The starting design is a nanobody (VHH) modelled against a HipA N-terminal subdomain 1 domain-containing protein from the FCB group. The target sequence may represent a single domain of that protein.

Target: MISISTLKKILSRQDGREQLRTPKHEEANLRLQYRKLDVGYLSLYDGKWHFEYTDDFRCQTNVCPLIDFPHTDKPYESEVLWPFFAIRIPGLGQPAVQRVIREENLDKHNEAQLLKRFGKMTIANPFILTPISQE

Starting design: EVQLVESGGGLVQAGGSLRLSCAASGFTFEDANVDWYRQAPGKQRVVVASILSNDRIDYSNSVKGRFTISRDNAKNTVYLQMNSLKPEDTAVYYCAAIDMERVGEANFEYWGQGTQVTVSS

Predicted structure:
């Protein structure tokens, strides 16, 4: 008997996104923004994703905390990219996406490179995610 | 109709300075995130400087301390002052803007045509 989770896993493999890896030695820094509000920072270091709200976000009540990060006064850490950010990476089976990956010499398995290249915007929410240059 | 127009590029010797301008029409920089990108021959386009809608500024490490981004809302213009130029700064420089008040569907991200900067050794 095939479980629903097993069926979803089989279907998701056609997108190619199951082959994404969090790189162990790569660093990334991105800023999450809503209009003029700096919401939080997403970082990759030591093989883990880190998320943390800004002080500005904690001092306002007009924008609710993100569903993946319900507590605004603590840092978050995960070996797996949270759904809020992961949905920003497009289906890797799309020809236009494959063309960009090939032409720009991106690693189709590198979650951080793909998030930086494709993750600025999503139709799912009005937040903008932009890379920050860090040495 | 929104247009971003870069100007100020040219040929300069290493160690020299240039000031790039990005002027907007049909669009207000005051509520925008504005980035300067550059694309060297045969390389990918990369961001070098950003000024956000809340006036926060970021620089890439390769230009930090040499380049300065600024915004003049009265002139609806963003500038990139480039000092201590090096041959590796040779590229086409692009201005790009996101209207943070209209993030959603169509027509909230705009690009200029680019201006060439050439730094001779």
């Amino acid at each position: 008997m095939i479980s629903i989770s097993t069926l979803k896993k089989i279907l998701s493999r056609q997108d190619g996104r199951e082959q994404l890896r969090t790189p162990k030695h790569e660093e990334a820094n991105l800023r999450l923004q809503y209009r003029k509000l700096d919401v939080g920072y997403l970082s990759l270091y030591d093989g883990k994703w880190h998320f943390e709200y800004t002080d500005d976000f904690r001092c306002q009540t007009n924008v609710c905390p993100l569903i993946d990060f319900p507590h605004t006064d603590k840092p978050y850490e995960s070996e797996v990219l949270w759904p809020f950010f992961a949905i920003r990476i497009p289906g890797l089976g799309q020809p236009a996406v494959q063309r960009v990956i090939r032409e720009e010499n991106l690693d189709k398995h590198n979650e951080a490179q793909l998030l930086k290249r494709f993750g600025k915007m999503t139709i799912a929410n009005p937040f903008i995610l932009t890379p920050i240059s860090q040495e | 109709e929104v247009q971003l127009v870069e100007s100020g590029g040219g040929l300069v010797q290493a160690g020299g300075s240039l000031r790039l301008s990005c002027a907007a029409s049909g669009f207000t920089f005051e509520d925008a995130n504005v980035d300067w990108y550059r694309q060297a021959p045969g390389k990918q386009r990369v961001v070098v400087a950003s000024i956000l809608s809340n006036d926060r500024i970021d620089y890439s490490n390769s230009v930090k301390g040499r380049f300065t981004i600024s915004r003049d809302n009265a002139k609806n213009t963003v500038y990139l002052q480039m000092n201590s130029l090096k041959p590796e700064d040779t590229a086409v420089y692009y201005c790009a803007a996101i209207d943070m008040e209209r993030v959603g569907e169509a027509n909230f991200e705009y690009w200029g045509q680019g201006t060439q900067v050439t730094v001779s050794s």

All structures and binding outcomes described here are computational predictions, not measurements. Numbering is sequential along each chain and follows no antibody scheme. Target residues are labelled as such, and all others belong to the binder.

The nanobody lies across target strands and neighbouring loops that are rich in basic residues. D31 (CDR1), D58 (CDR2), and E101 and E109 (CDR3) form salt bridges with target K36, R31, R35 and K120, respectively. N33, S53 and N54 supply hydrogen bonds along the stretch from target Q33 to D38. In CDR3, the nonpolar I98, M100, V103 and F108 cover a patch that includes target K120, M121, P126 and I128, while framework residues Q44 and N61 reach target E104 and E135. Each step is made from, and compared with, the best design so far, called the reference.

Step 1, R56S/V103F, is strongly disfavored by the calculation. In the reference, R56 of CDR2 lies near the like-charged target R31, and V103 rests against target P126 and I128. Serine removes the charge and phenylalanine adds bulk, but the variant cannot be placed reliably on the target, so the loss cannot be traced to either.

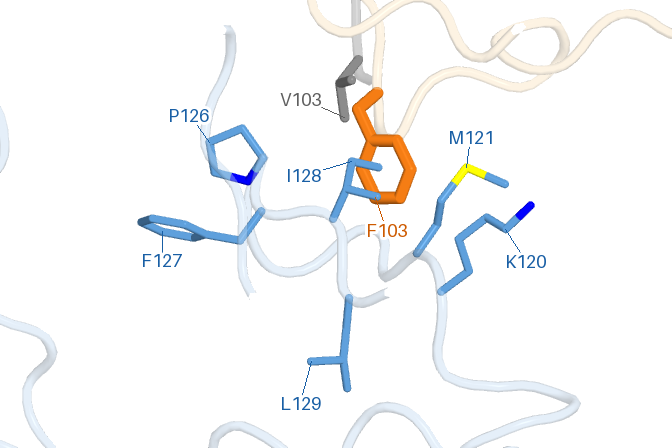
V103F, with the variant laid onto the reference pose, showing the old side chain in gray, the new one in orange and target residues, including M121, P126 and I128, in blue. These views use one predicted model apiece and draw its polar contacts as dashes; only those that persist from model to model count as bonds in the text.

In step 2, D31Y/S53L has a negative predicted effect. Tyrosine cannot reproduce the salt bridge from D31 to target K36, and leucine lacks the hydroxyl of S53, which hydrogen-bonds to target Q33 and the backbone of target R35. Either loss might matter, although the model gives no dependable arrangement in which to check.

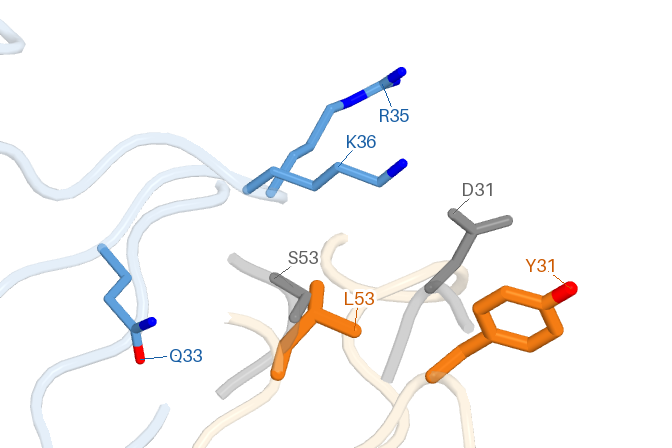
S53L and D31Y beside target Q33, R35 and K36.

The calculation disfavors step 3, S53T/V103I. Each substitution adds just one carbon, the first beside target Q33 and R35, the second beside target P126 and I128. Even so, the binding mode becomes uncertain, leaving no new contacts to explain the result.

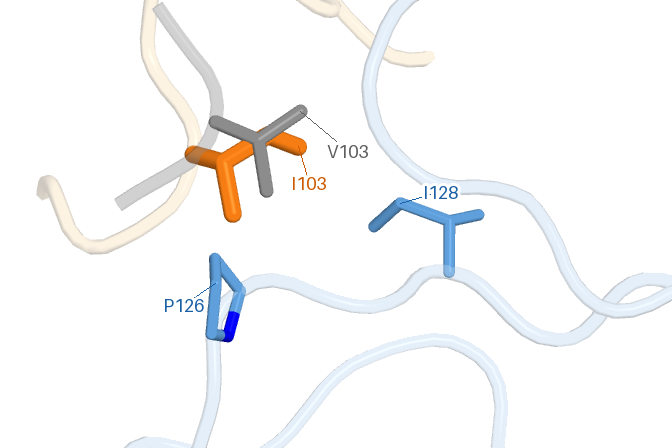
V103I with target P126 and I128.

For M100F/R102L, step 4, the predicted effect is neutral. F100 meets target Q33, R35 and I128 just as methionine does, which suggests room for another large nonpolar side chain. Position 102 has no consistent partner in either form. Elsewhere, framework contacts rearrange around target E104, N105 and Q113, and S53 loses its hydrogen bonds. The starting design remains the reference.

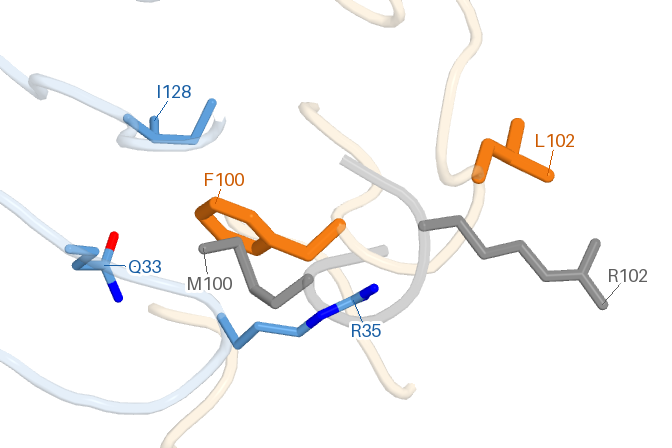
M100F and R102L, shown with target Q33, R35 and I128.

Step 5 introduces D58E/F108E, and the predicted effect is positive. The longer E58 preserves the salt bridge to target R31, whereas E108 only grazes target M121, against which phenylalanine was packed. Framework V46 gains contact with target E135, and S53 loses its bond to target Q33. Extra negative charge may suit this basic surface, but the contacts do not clearly account for the gain. Both substitutions enter the reference.

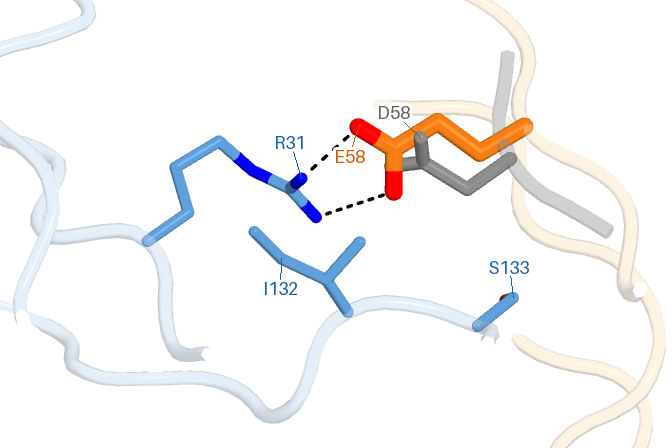
D58E with target R31, I132 and S133.

E58D/V103F, step 6, is neither favored nor disfavored, and the reference stands. D58 retains the salt bridge to target R31 and also touches target I132, while F103 takes over the contact of valine with target P126. Either acid appears acceptable at 58. The tolerance of F103 here points to R56S as the likelier liability in step 1, although the backgrounds differ.

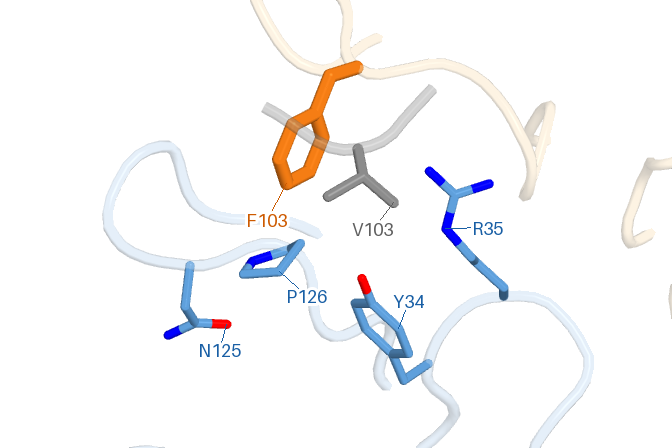
V103F among target Y34, R35, N125 and P126.

Step 7, L52I/N107P, is disfavored by the calculation. I52 still lies against target R31, and P107 packs against target M121, which asparagine only brushed. However, N54 loses its hydrogen bonds to target D38 and the target K36 backbone, E101 switches from target R35 to K36, and R45 approaches the like-charged target R117. A β-branched residue or a rigid proline may disturb neighbouring contacts while keeping its own.

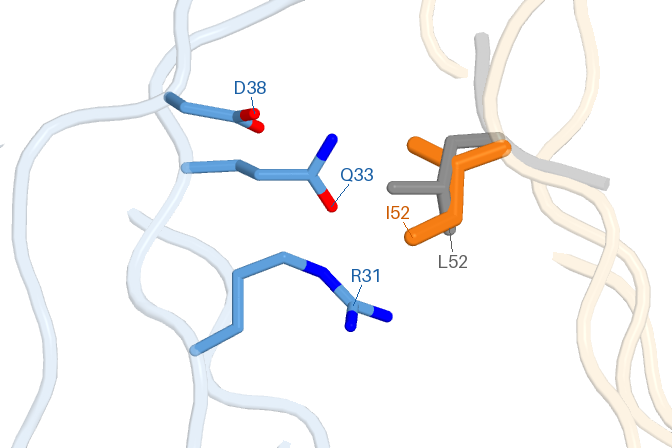
L52I beside target R31, Q33 and D38.

With N54G/E108M in step 8, the predicted effect is strongly negative, and no well-defined complex emerges. N54 normally bonds to target D38 and the target K36 backbone, whereas E108 has little contact with target M121. Glycine removes the amide and loosens the loop, making it a plausible cause, but the charge at 108 is lost at the same time.

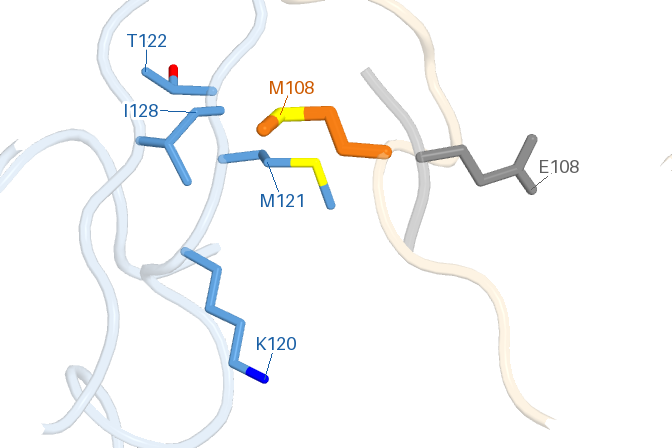
E108M, with the variant laid onto the reference pose, near target K120, M121, T122 and I128.

Step 9, S50W/Y59S, leaves the prediction about level and is not carried forward. Both original residues merely skim target S133. In a shifted pose, W50 packs against target P131 and hydrogen-bonds to its backbone, the S59 backbone bonds to target S133, and D35 pairs with target K120. These gains seem to be offset in the framework, where R38 and V46 release target E135 and V47 leaves target S133.

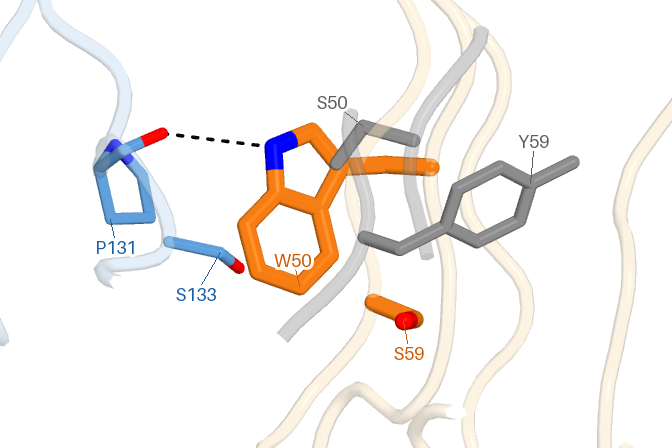
S50W and Y59S with target P131 and S133.

The calculation favors S53V/Y59S in step 10. By now S53 makes only marginal contact with target Q33, R35 and K36, so its hydroxyl probably contributes little. Valine packs against target K36, whose long aliphatic stem can suit a small nonpolar partner. S59, like tyrosine, hardly engages target S133. Q44 gains a bond to the target N105 backbone, while D31 loses its salt bridge to target K36. The new packing may explain the gain, though V53 is not tested alone. This variant becomes the reference.

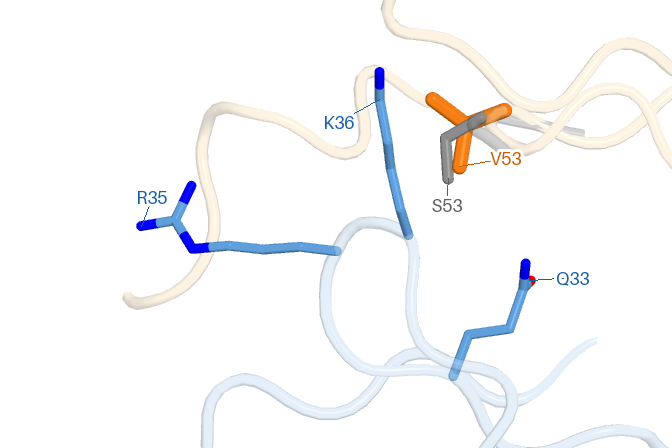
S53V beside target Q33, R35 and K36.

In step 11, the predicted effect of R56H/N107L is negative. In the current reference, R56 forms salt bridges with target D38 and D56; the shorter, largely uncharged histidine keeps only a hydrogen bond to target D38. L107 extends the packing at its position from target M121 to I128 as well, and E58 picks up target I132. The added packing apparently does not repay the lost charge pairing.

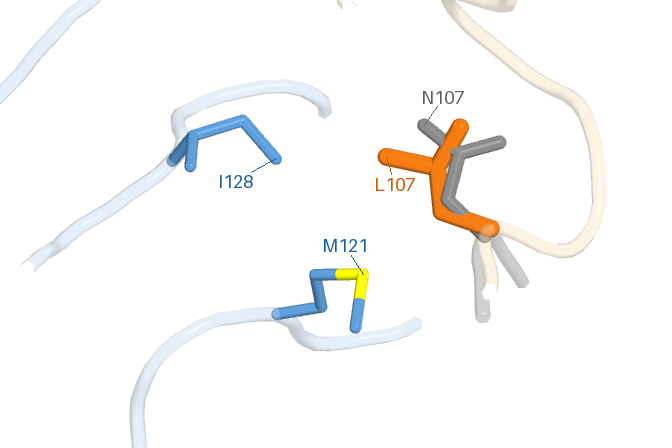
N107L with target M121 and I128.

V53T/E108F, step 12, is strongly disfavored, and the nanobody's placement becomes unreliable. Threonine keeps the shape of valine but puts a hydroxyl into the contact with target K36. Phenylalanine restores the starting residue near target M121 and removes a negative charge. Every variant with threonine at 53, or that replaces E108, has fared poorly, so either substitution could be responsible.

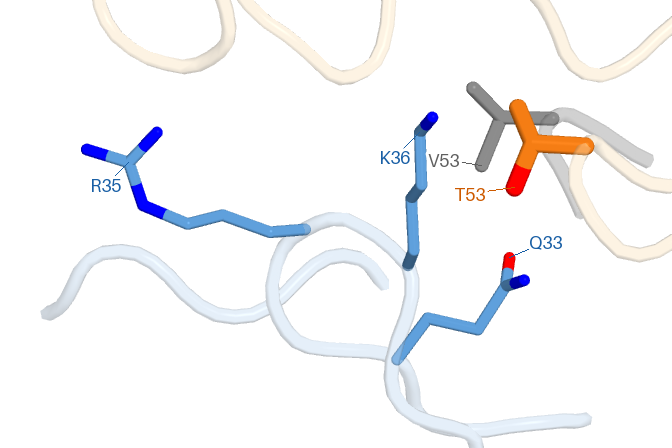
V53T near target Q33, R35 and K36.

Step 13 makes S59L/E109I, with a negative predicted effect. Position 59 stays at the fringe of target S133. E109 both packs against target K120 and pairs with its charge, whereas I109 packs against target K120 and M121 without a salt bridge. As in step 11, exchanging an ion pair for nonpolar contact appears to be a poor trade.

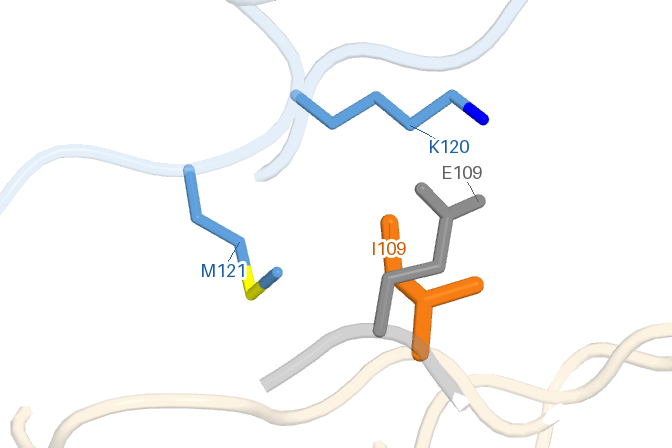
E109I with target K120 and M121.

The predicted effect of step 14, N54W/E109Q, is strongly negative. Tryptophan puts a bulky ring where a compact amide bonds to target K36 and D38. Glutamine retains the size of E109 but not the charge that pairs with target K120. Two polar anchors thus change together, and without a trustworthy model of the complex their roles cannot be separated.

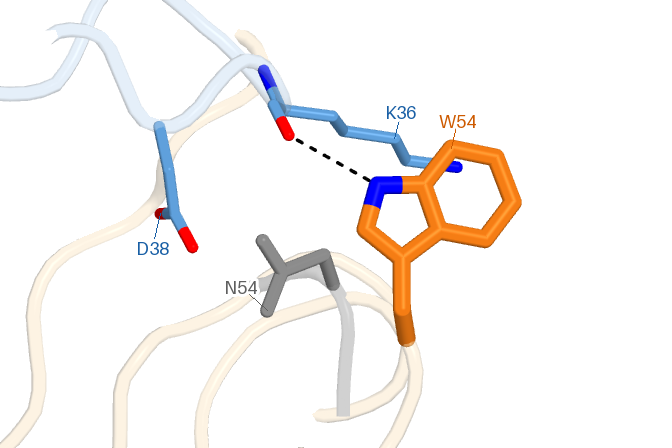
N54W beside target K36 and D38.

Step 15, E101Y/G104D, is favored by the calculation. Y101 replaces the salt bridge to target R35 with packing against the same residue, plausibly because an aromatic ring suits the flat guanidinium group and aliphatic stem of arginine. N54 also gains packing against target K36. D104, like glycine, has no lasting target contact, although it could act through loop shape or overall charge. Both substitutions are carried into the reference.

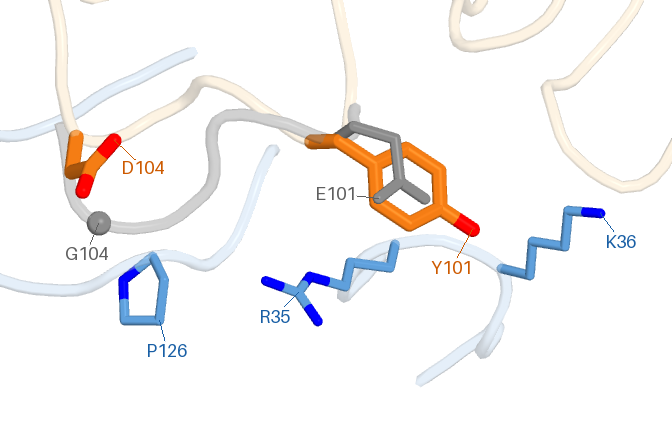
E101Y and G104D, shown with target R35, K36 and P126.

R56N/E58R has a strongly negative predicted effect in step 16. Asparagine removes the positive charge that pairs with target D38 and D56, and arginine at 58 turns the acidic partner of target R31 into a like charge. The model finds no convincing placement, consistent with a need for complementary charges along this part of CDR2.

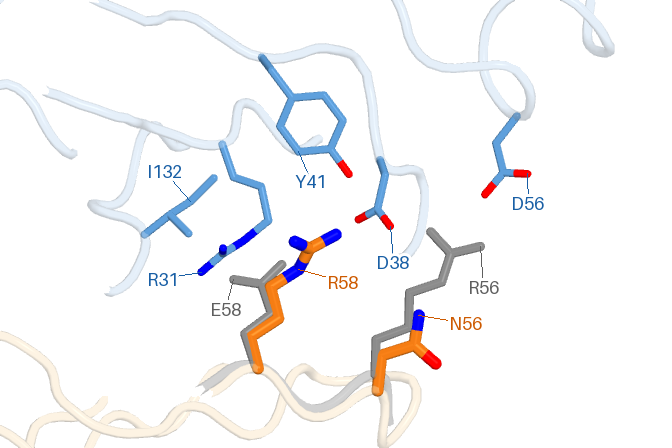
E58R and R56N, with the variant laid onto the reference pose, near target R31, D38, Y41, D56 and I132.

In step 17, the calculation strongly disfavors L52Y/E109Y. L52 packs against target R31, but the larger tyrosine makes only glancing contact with target R31, Q33, T130 and P131. Y109 stays against target K120 without the salt bridge. Although Y101 gains contact with target K36, I98 and N107 lose their packing against target K120 and M121, and R56 comes close to target R31. The two rings together seem to unsettle both CDR2 and CDR3.

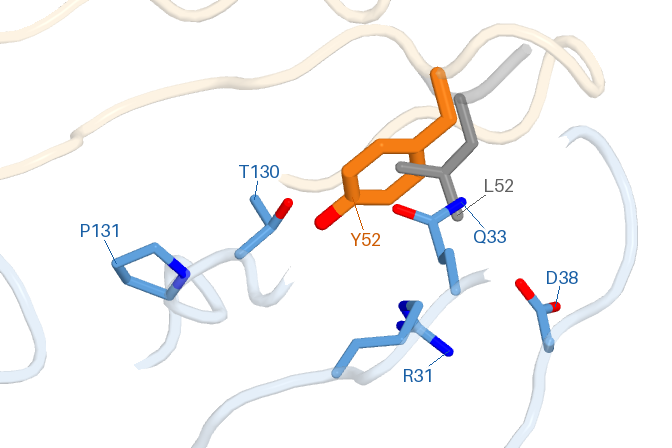
L52Y among target R31, Q33, D38, T130 and P131.

For step 18, N33H/L52E, the predicted effect is strongly negative. Histidine replaces the amide that hydrogen-bonds to target Q33, and glutamate replaces the leucine lying against target R31. An acid could in principle pair with that arginine, but the site may need nonpolar packing instead. This remains an inference, since the variant's pose is unresolved.

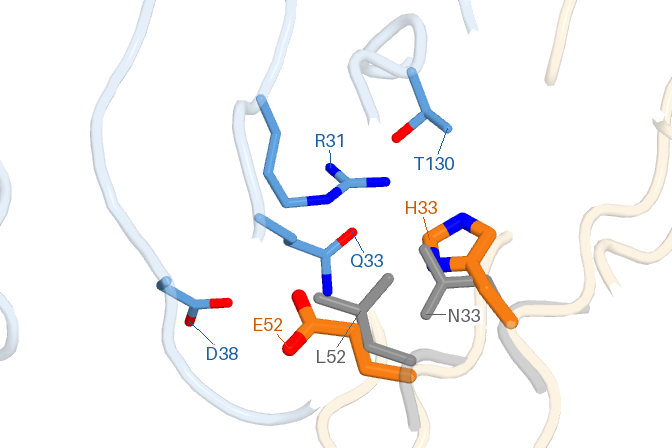
N33H and L52E, with the variant laid onto the reference pose, beside target R31, Q33, D38 and T130.

The best design overall is the reference from step 15, which carries S53V/D58E/Y59S/E101Y/G104D/F108E. The calculation strongly favors it over the starting design and models its interface with confidence.

Final design: EVQLVESGGGLVQAGGSLRLSCAASGFTFEDANVDWYRQAPGKQRVVVASILVNDRIESSNSVKGRFTISRDNAKNTVYLQMNSLKPEDTAVYYCAAIDMYRVDEANEEYWGQGTQVTVSS

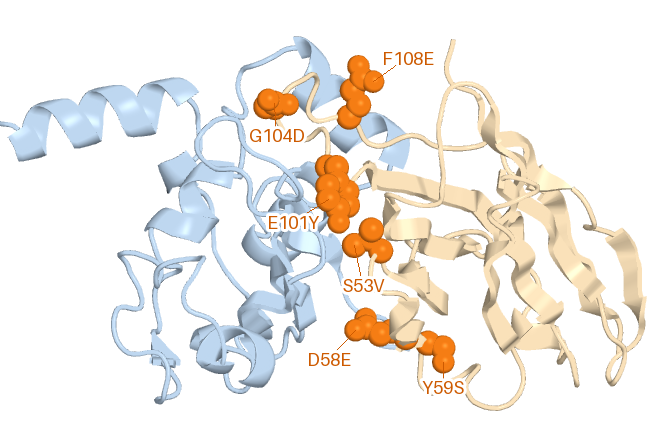
The whole final complex, with the target in pale blue, the binder in pale orange and side chains that differ from the start as orange spheres.

Against this target, the predictions favor matched charges and compact hydrogen-bonding residues, flanked by nonpolar packing. The preferred charges are arginine at 56 for target D38 and D56, either acid at 58 for target R31, and glutamate at 109 for target K120. Small amides suit position 33, facing target Q33, and position 54, facing target K36 and D38. L52, V53 and Y101 lie against target R31, K36 and R35, so a basic target residue can also be met by an aliphatic or aromatic side chain. I98, M100, V103 and N107 cover the patch of target K120, M121, P126 and I128, with phenylalanine apparently tolerated at 100 and, in one background, at 103. The framework contributes too: Y37 and Q44 bond to target K120 and Q113, while R38, V46, V47 and residues 60 to 62 hold the target's C-terminal stretch from P131 to E135.

Because the substitutions come in pairs, conclusions about single positions are provisional. The predictions argue against removing the charge at 56, 108 or 109, reversing it at 58, replacing N33, L52 or N54, or placing threonine or leucine at 53. They favor added packing where it leaves the salt bridges at 56, 58 and 109 and the hydrogen bonds of N54 intact.